# Fitting a nanobody to a Rap1a immunity protein

An exposed helical surface poses an awkward chemical problem: a binder must cover nonpolar side chains without stranding nearby charges away from water. On this Rap1a immunity protein domain-containing protein from Pseudomonas, the site combines valine-rich helices, acidic residues, an arginine and a proline-rich tail.

Target sequence: MLPKIRWAILTVMTMASAQPAFAYTGNDLVDWSRGFDAMQSGGVATWKDGMFVGYVAGVAETVNGVIYCPKREPTHLQNAAIVAKQLKANPEVWAEDASVIVVTALRSVAPCPKP

Starting nanobody: QVQLQESGGGLVQAGGSLRLSCAASGTDYIFLYMGWYRQAPGKERELVAGITVFGSTNYADSVKSRFTISRDNAKNTVYLQMNSLKPEDTAVYYCAAKLSFFTGEAYWGQGTQVTVSS

Modelled complex:
Amino acid sequence: MLPKIRWAILTVMTMASAQPAFAYTGNDLVDWSRGFDAMQSGGVATWKDGMFVGYVAGVAETVNGVIYCPKREPTHLQNAAIVAKQLKANPEVWAEDASVIVVTALRSVAPCPKP
Amino acid sequence: QVQLQESGGGLVQAGGSLRLSCAASGTDYIFLYMGWYRQAPGKERELVAGITVFGSTNYADSVKSRFTISRDNAKNTVYLQMNSLKPEDTAVYYCAAKLSFFTGEAYWGQGTQVTVSS
């Protein structure tokens, strides 16, 4: 096995693993959340509602106790509702990464002190 | 009051390396975004590199593969490793950070001079 092949393989894997995955944006959150109010009012849940609630839940769990410190454990639907409200109010940020929009919304209601 | 303090600038020969640091003080909150901008004489300020609290990065095309941004969330500190420096990289480098994407302004450091001699 040539040493150059080993380095080339490592470089390709490192560059591939270092490349960020396609990042969702606020525009994706908006698309997924269009039916969210209707669903909460007794409408039929769609797969986009699941994407929206699931994405928000994933971020919320990741930042809970580090960036987002609610006094009581909110439900996943409650966290999604917080994000949906801020999305509607802030169209100017829809091109930003979805993850930072979610965190901005959640921290605005329950920030943590510096660790 | 939020303050950003840059360090690590200076004079270096072309092909050399520098590591910039920017430490935040005056807030208990982790910045959701930190980044480096630069301004050469007679030019507009331009983004060099940015990093989110989750580690997602973006780079100006002119510095890709040569510069690496990183951060330490516990210290609210952002770093810029600058390798293979060119005279064109000569500028004042500014640290910037955001606590919120909905309201509030970006915070800026005072700048640190980077000079790359040929």

The structures and binding effects described here are computed, not measured. Numbering is sequential along each chain, not an antibody scheme. Every substitution is in the nanobody, and each mutant is compared with the reference, the best design so far.

## F54W

Phe54, in CDR2, rests against target Val63, Ser99 and Val103. With tryptophan there, predicted binding is sharply reduced. No reliable pose emerges, perhaps because the larger ring does not fit.

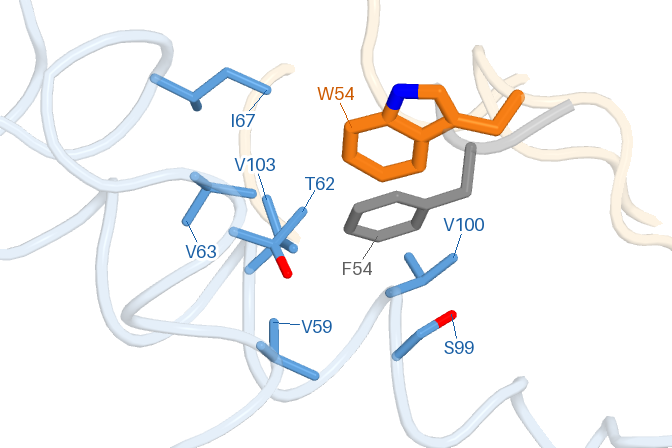
F54W near target Val63, Ser99 and Val103, with the old side chain gray, the new one orange and target residues blue. Here and below, any dashes link polar atoms that lie close in one sampled model; the discussion ignores those that don't recur across predictions.

## I30V, F54Q and F102V

Ile30's backbone hydrogen-bonds to target Arg107, Phe54 covers the Val63 patch, and Phe102 lies against target Gln86, Asn90, Val93, Ile101, Thr104 and Ala105. Changing all three leaves predicted binding greatly reduced. The model cannot place this mutant confidently. Losing both aromatic rings is a plausible cause, but the substitutions cannot be judged separately.

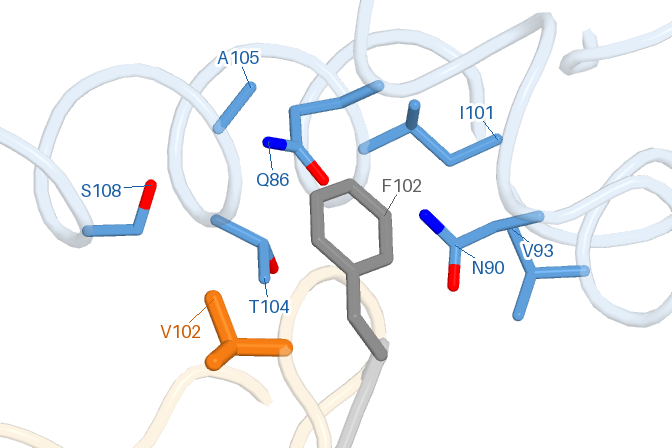
F102V, overlaid on the earlier pose, near target Val93, Ile101 and Thr104.

## F101L

Phe101, in CDR3, touches target Glu96 and Val100. Leucine improves predicted binding, and this mutant becomes the reference. Leu101 keeps those contacts and reaches target Ile101, while nanobody Leu32 gains target Val100. A branched side chain probably nestles here more easily than a flat ring.

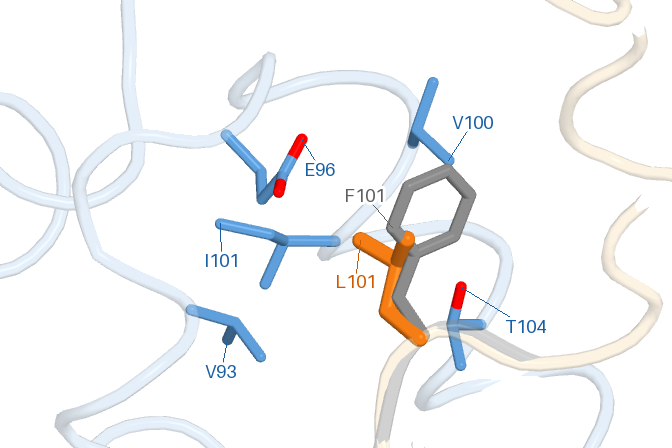
F101L beside target Glu96, Val100 and Ile101.

## T52N

Thr52 leans on target Val100. With asparagine, predicted binding is essentially unchanged, so the reference stays. Asn52 holds that contact and adds a hydrogen bond to target Asp97, which may only repay the cost of taking polar groups out of water.

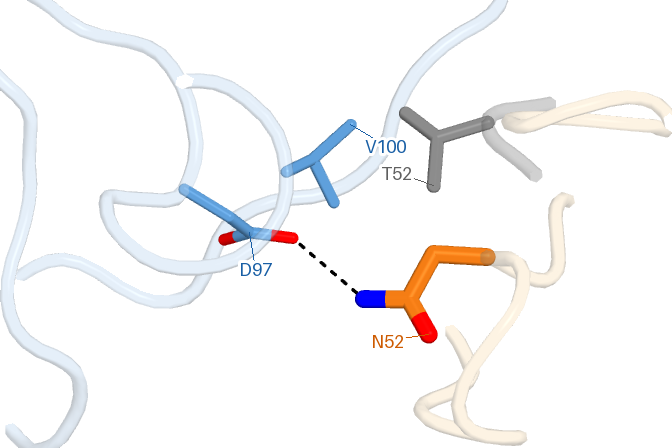
T52N beside target Asp97 and Val100.

## S100Y

Nanobody Ser100 only grazes target Thr104. Predicted binding is strongly reduced by tyrosine. The ring merely brushes target Thr104 and Arg107, although neighbouring Leu101 gains target Val93 and Thr104. These contacts do not explain the loss; the bulk may strain CDR3.

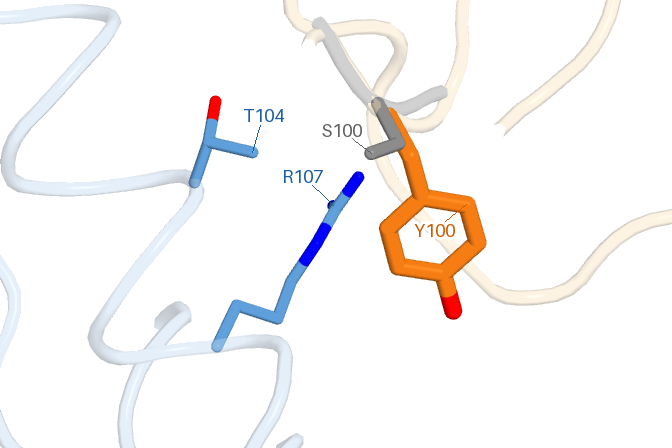
S100Y near target Thr104 and Arg107.

## Y29I

Tyr29, in CDR1, lies against Pro111 in the target's tail. Substituting isoleucine reduces predicted binding severely, leaving no dependable pose. Aromatic rings stack well on proline, and a branched chain probably cannot offer the same flat face.

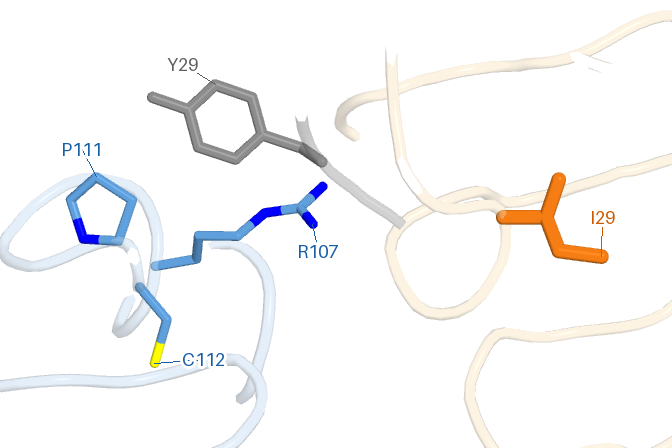
Y29I, overlaid on the earlier pose, near target Arg107, Pro111 and Cys112.

## Y33L

Tyr33 hydrogen-bonds to target Glu96 and touches Val100. Predicted binding is improved with leucine, which joins F101L in the reference. Leu33 gives up the hydrogen bond but stays on target Val100. Nanobody Leu32 loses that valine, while Leu101 gains target Thr104. The smaller side chain may let CDR3 settle closer, outweighing the lost bond.

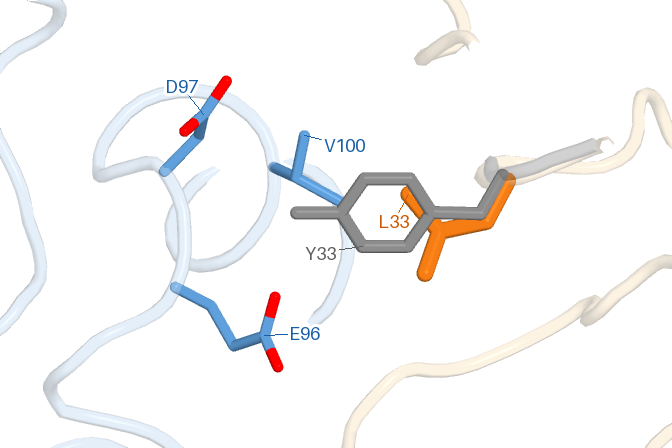
Y33L beside target Glu96, Asp97 and Val100.

## I30P

Ile30 binds target Arg107 through its backbone. Proline here brings a large reduction in predicted binding. The hydrogen bond survives, so the contacts offer no explanation. Proline's restricted backbone may suit CDR1 poorly.

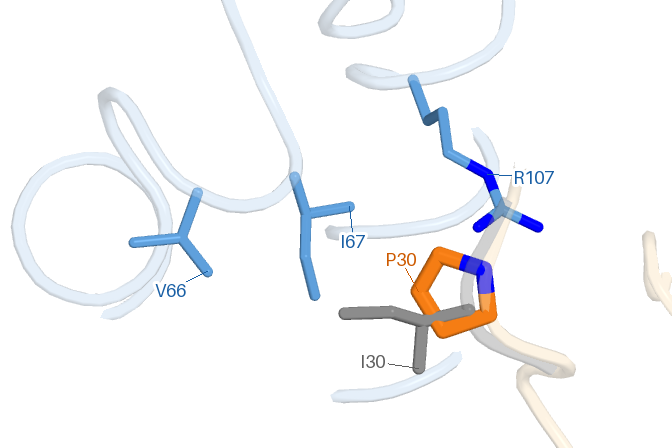
I30P near target Val66, Ile67 and Arg107.

## T52N, N58K and G104P

Thr52 touches target Val100, whereas nanobody Asn58 and Gly104 have no lasting contact with the target. Together, the substitutions improve predicted binding, and all three enter the reference.

Asn52 again bonds to target Asp97 and touches Val100; Lys58 and Pro104 make no stable contact. Proline might stiffen CDR3, and lysine might complement the nearby acidic residues. T52N alone was neutral in an earlier background, so no single substitution can take the credit.

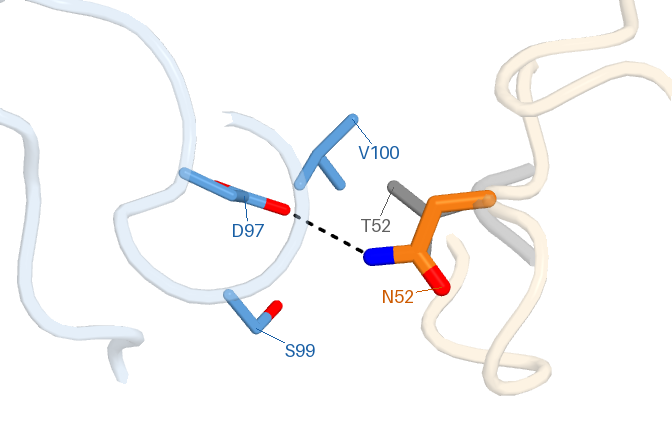
T52N beside target Asp97, Ser99 and Val100.

## N52G

Asn52 now engages target Asp97 and Val100. When glycine replaces it, predicted binding is reduced. Both contacts vanish, although nanobody Ser56 picks up the bond to Asp97, Phe54 reaches target Val59 and Asp28 packs against target Lys114. These gains apparently cannot replace a side chain at position 52, and glycine may also loosen the loop.

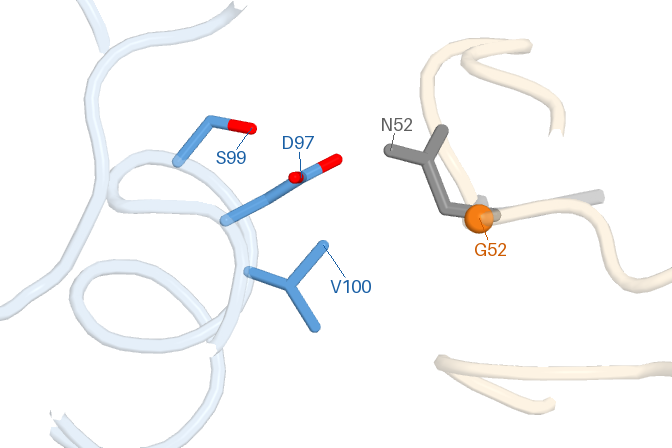
N52G near target Asp97, Ser99 and Val100.

## D28Y

Asp28 touches target Pro113 and shares a backbone hydrogen bond with target Lys114. Tyrosine leaves predicted binding about unchanged and is not kept. Tyr28 instead lies along target Lys114 and Pro115. Nanobody Tyr29 loses target Cys112 and Pro113, while Leu32 regains target Val100. The gains and losses seem to cancel.

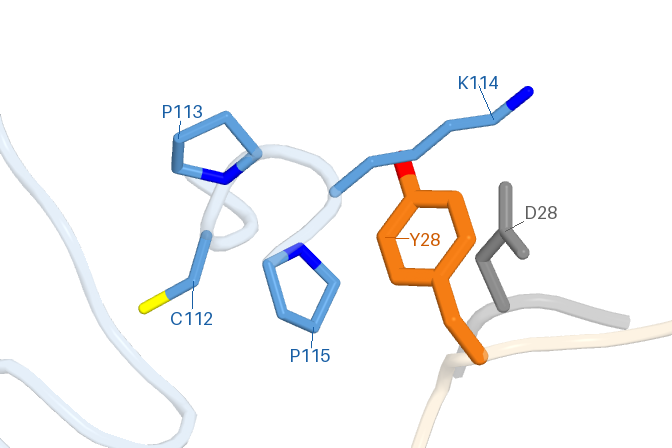
D28Y beside target Pro113, Lys114 and Pro115.

## L33Y, N52T and F54L

Leu33 and Asn52 both touch target Val100, Asn52 bonds to target Asp97, and Phe54 covers target Val63, Ser99 and Val103. Restoring the original residues at 33 and 52 while placing leucine at 54 greatly reduces predicted binding.

The pose shifts. Tyr33 bonds to target Glu96 and Asp97, but Thr52 retains only Val100, Leu54 retains only Ser99, and nanobody Phe102 loses target Ile101. Extra hydrogen bonds apparently cannot offset the lost packing, though the blame cannot be divided.

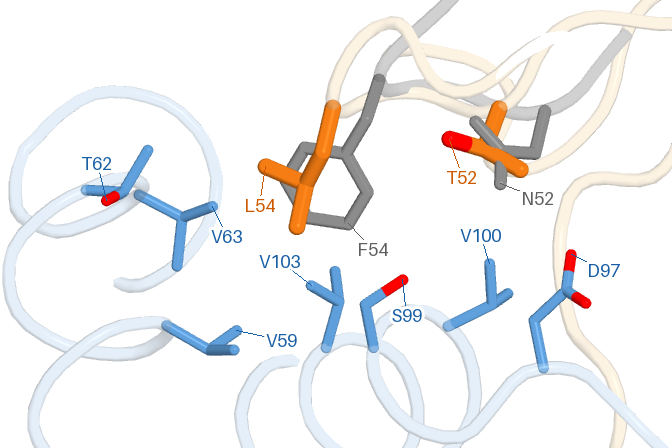
F54L and N52T near target Val63, Asp97, Ser99, Val100 and Val103.

## L32F

Leu32 sits against target Val103, Thr104 and Arg107. Predicted binding is drastically reduced with phenylalanine, and the mutant finds no convincing placement. A rigid ring at this central spot probably holds the surfaces apart.

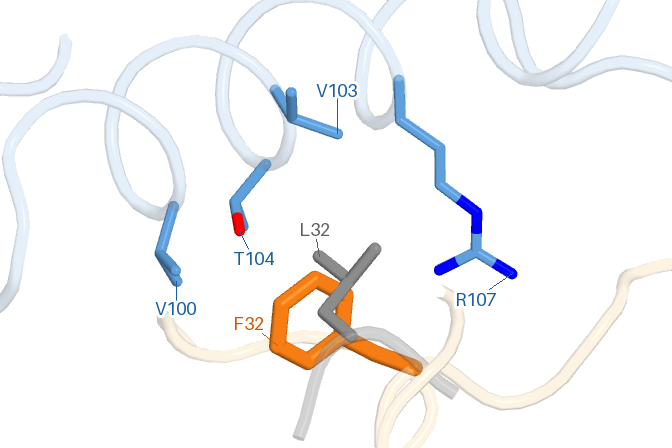
L32F near target Val103, Thr104 and Arg107.

## L101Y

Leu101 contacts target Glu96, Val100, Ile101 and Thr104. Tyrosine reduces predicted binding by a wide margin. It no longer reaches target Ile101, and nanobody Leu33 loses target Val100 as Phe54 gains it. Like the original phenylalanine, this ring seems to fit less well than leucine.

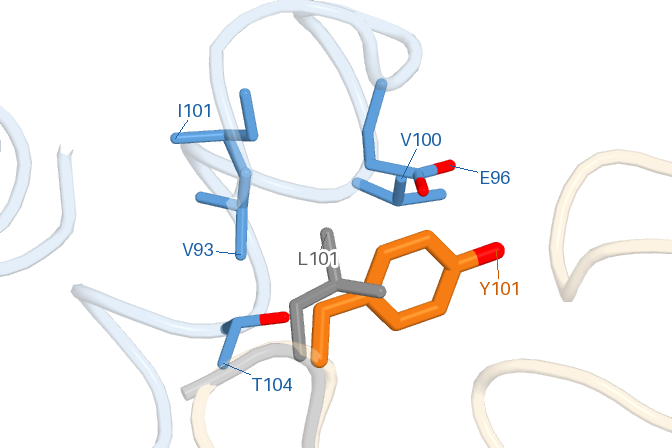
L101Y beside target Glu96, Val100, Ile101 and Thr104.

## F102P

Phe102 spans the target surface from Gln86, Asn90 and Val93 to Ile101, Thr104 and Ala105. With proline, predicted binding is heavily reduced. Pro102 only skims target Asn90 and Val93, and small gains by nanobody Leu32 and Leu101 do not compensate. Proline probably leaves the patch uncovered and may also bend CDR3.

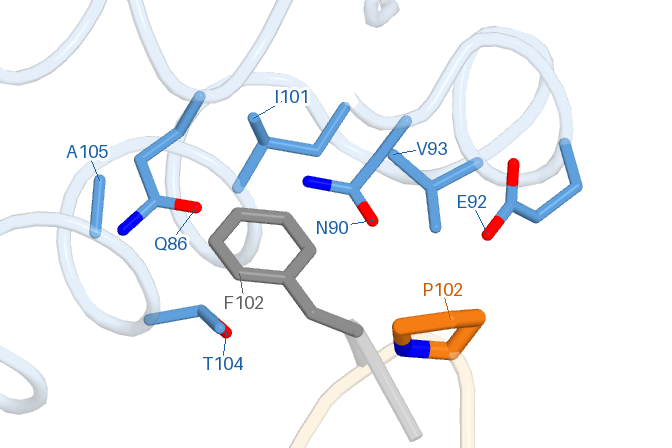
F102P near target Asn90, Val93, Ile101 and Thr104.

## Y29N, F54Y and L99M

Tyr29 lies along target Pro111, Cys112 and Pro113, Phe54 covers the Val63 patch, and Leu99's backbone bonds to target Arg107. This combination leaves predicted binding much reduced.

Tyr54 and Met99 preserve their predecessors' contacts. Asn29, however, only brushes target Arg107 and Lys114, and nanobody Asp28 loses its hold on the tail. That points toward Y29N, consistent with Y29I, but the other substitutions may contribute.

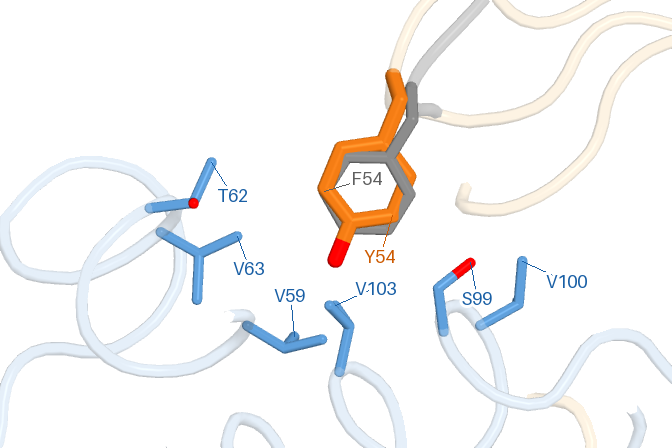
F54Y beside target Val63, Ser99 and Val103.

## What this target wants from a binder

The best design carries Y33L, T52N, N58K, F101L and G104P. Its predicted binding is greatly improved over the start, with a confidently modelled interface.

Final nanobody: QVQLQESGGGLVQAGGSLRLSCAASGTDYIFLLMGWYRQAPGKERELVAGINVFGSTKYADSVKSRFTISRDNAKNTVYLQMNSLKPEDTAVYYCAAKLSLFTPEAYWGQGTQVTVSS

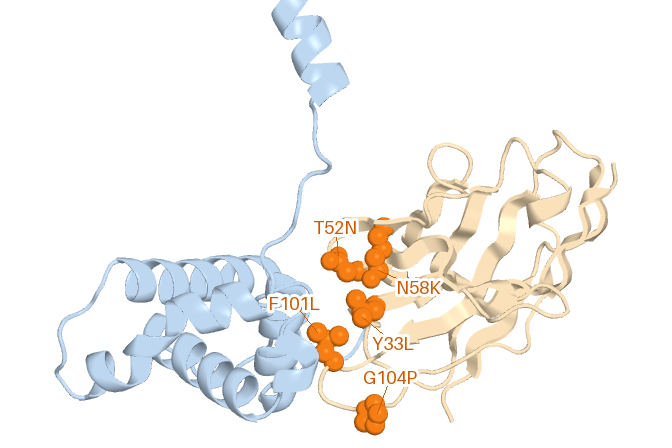
The final complex, with the target pale blue, the nanobody pale orange and side chains that differ from the start as orange spheres.

The predictions favor leucines at nanobody positions 32, 33 and 101, gathered around the target helix bearing Val100, Val103 and Thr104. Aromatic residues belong around that centre: Phe54 on target Val63 and Val103, Phe102 across target Val93, Ile101 and Ala105, and Tyr29 along the proline-rich tail.

Polar contacts complete the modelled interface. The backbones of nanobody Ile30 and Leu99 engage target Arg107, and Asn52 bonds to target Asp97, though an added hydrogen bond alone promises no gain. Position 28 accepts aspartate or tyrosine.

The predictions argue against rings at nanobody positions 32, 33, 100 and 101, tryptophan at 54, glycine at 52, proline at 30 or 102, and removing the ring at 29. Above all, they favor nonpolar side chains whose shape matches each patch.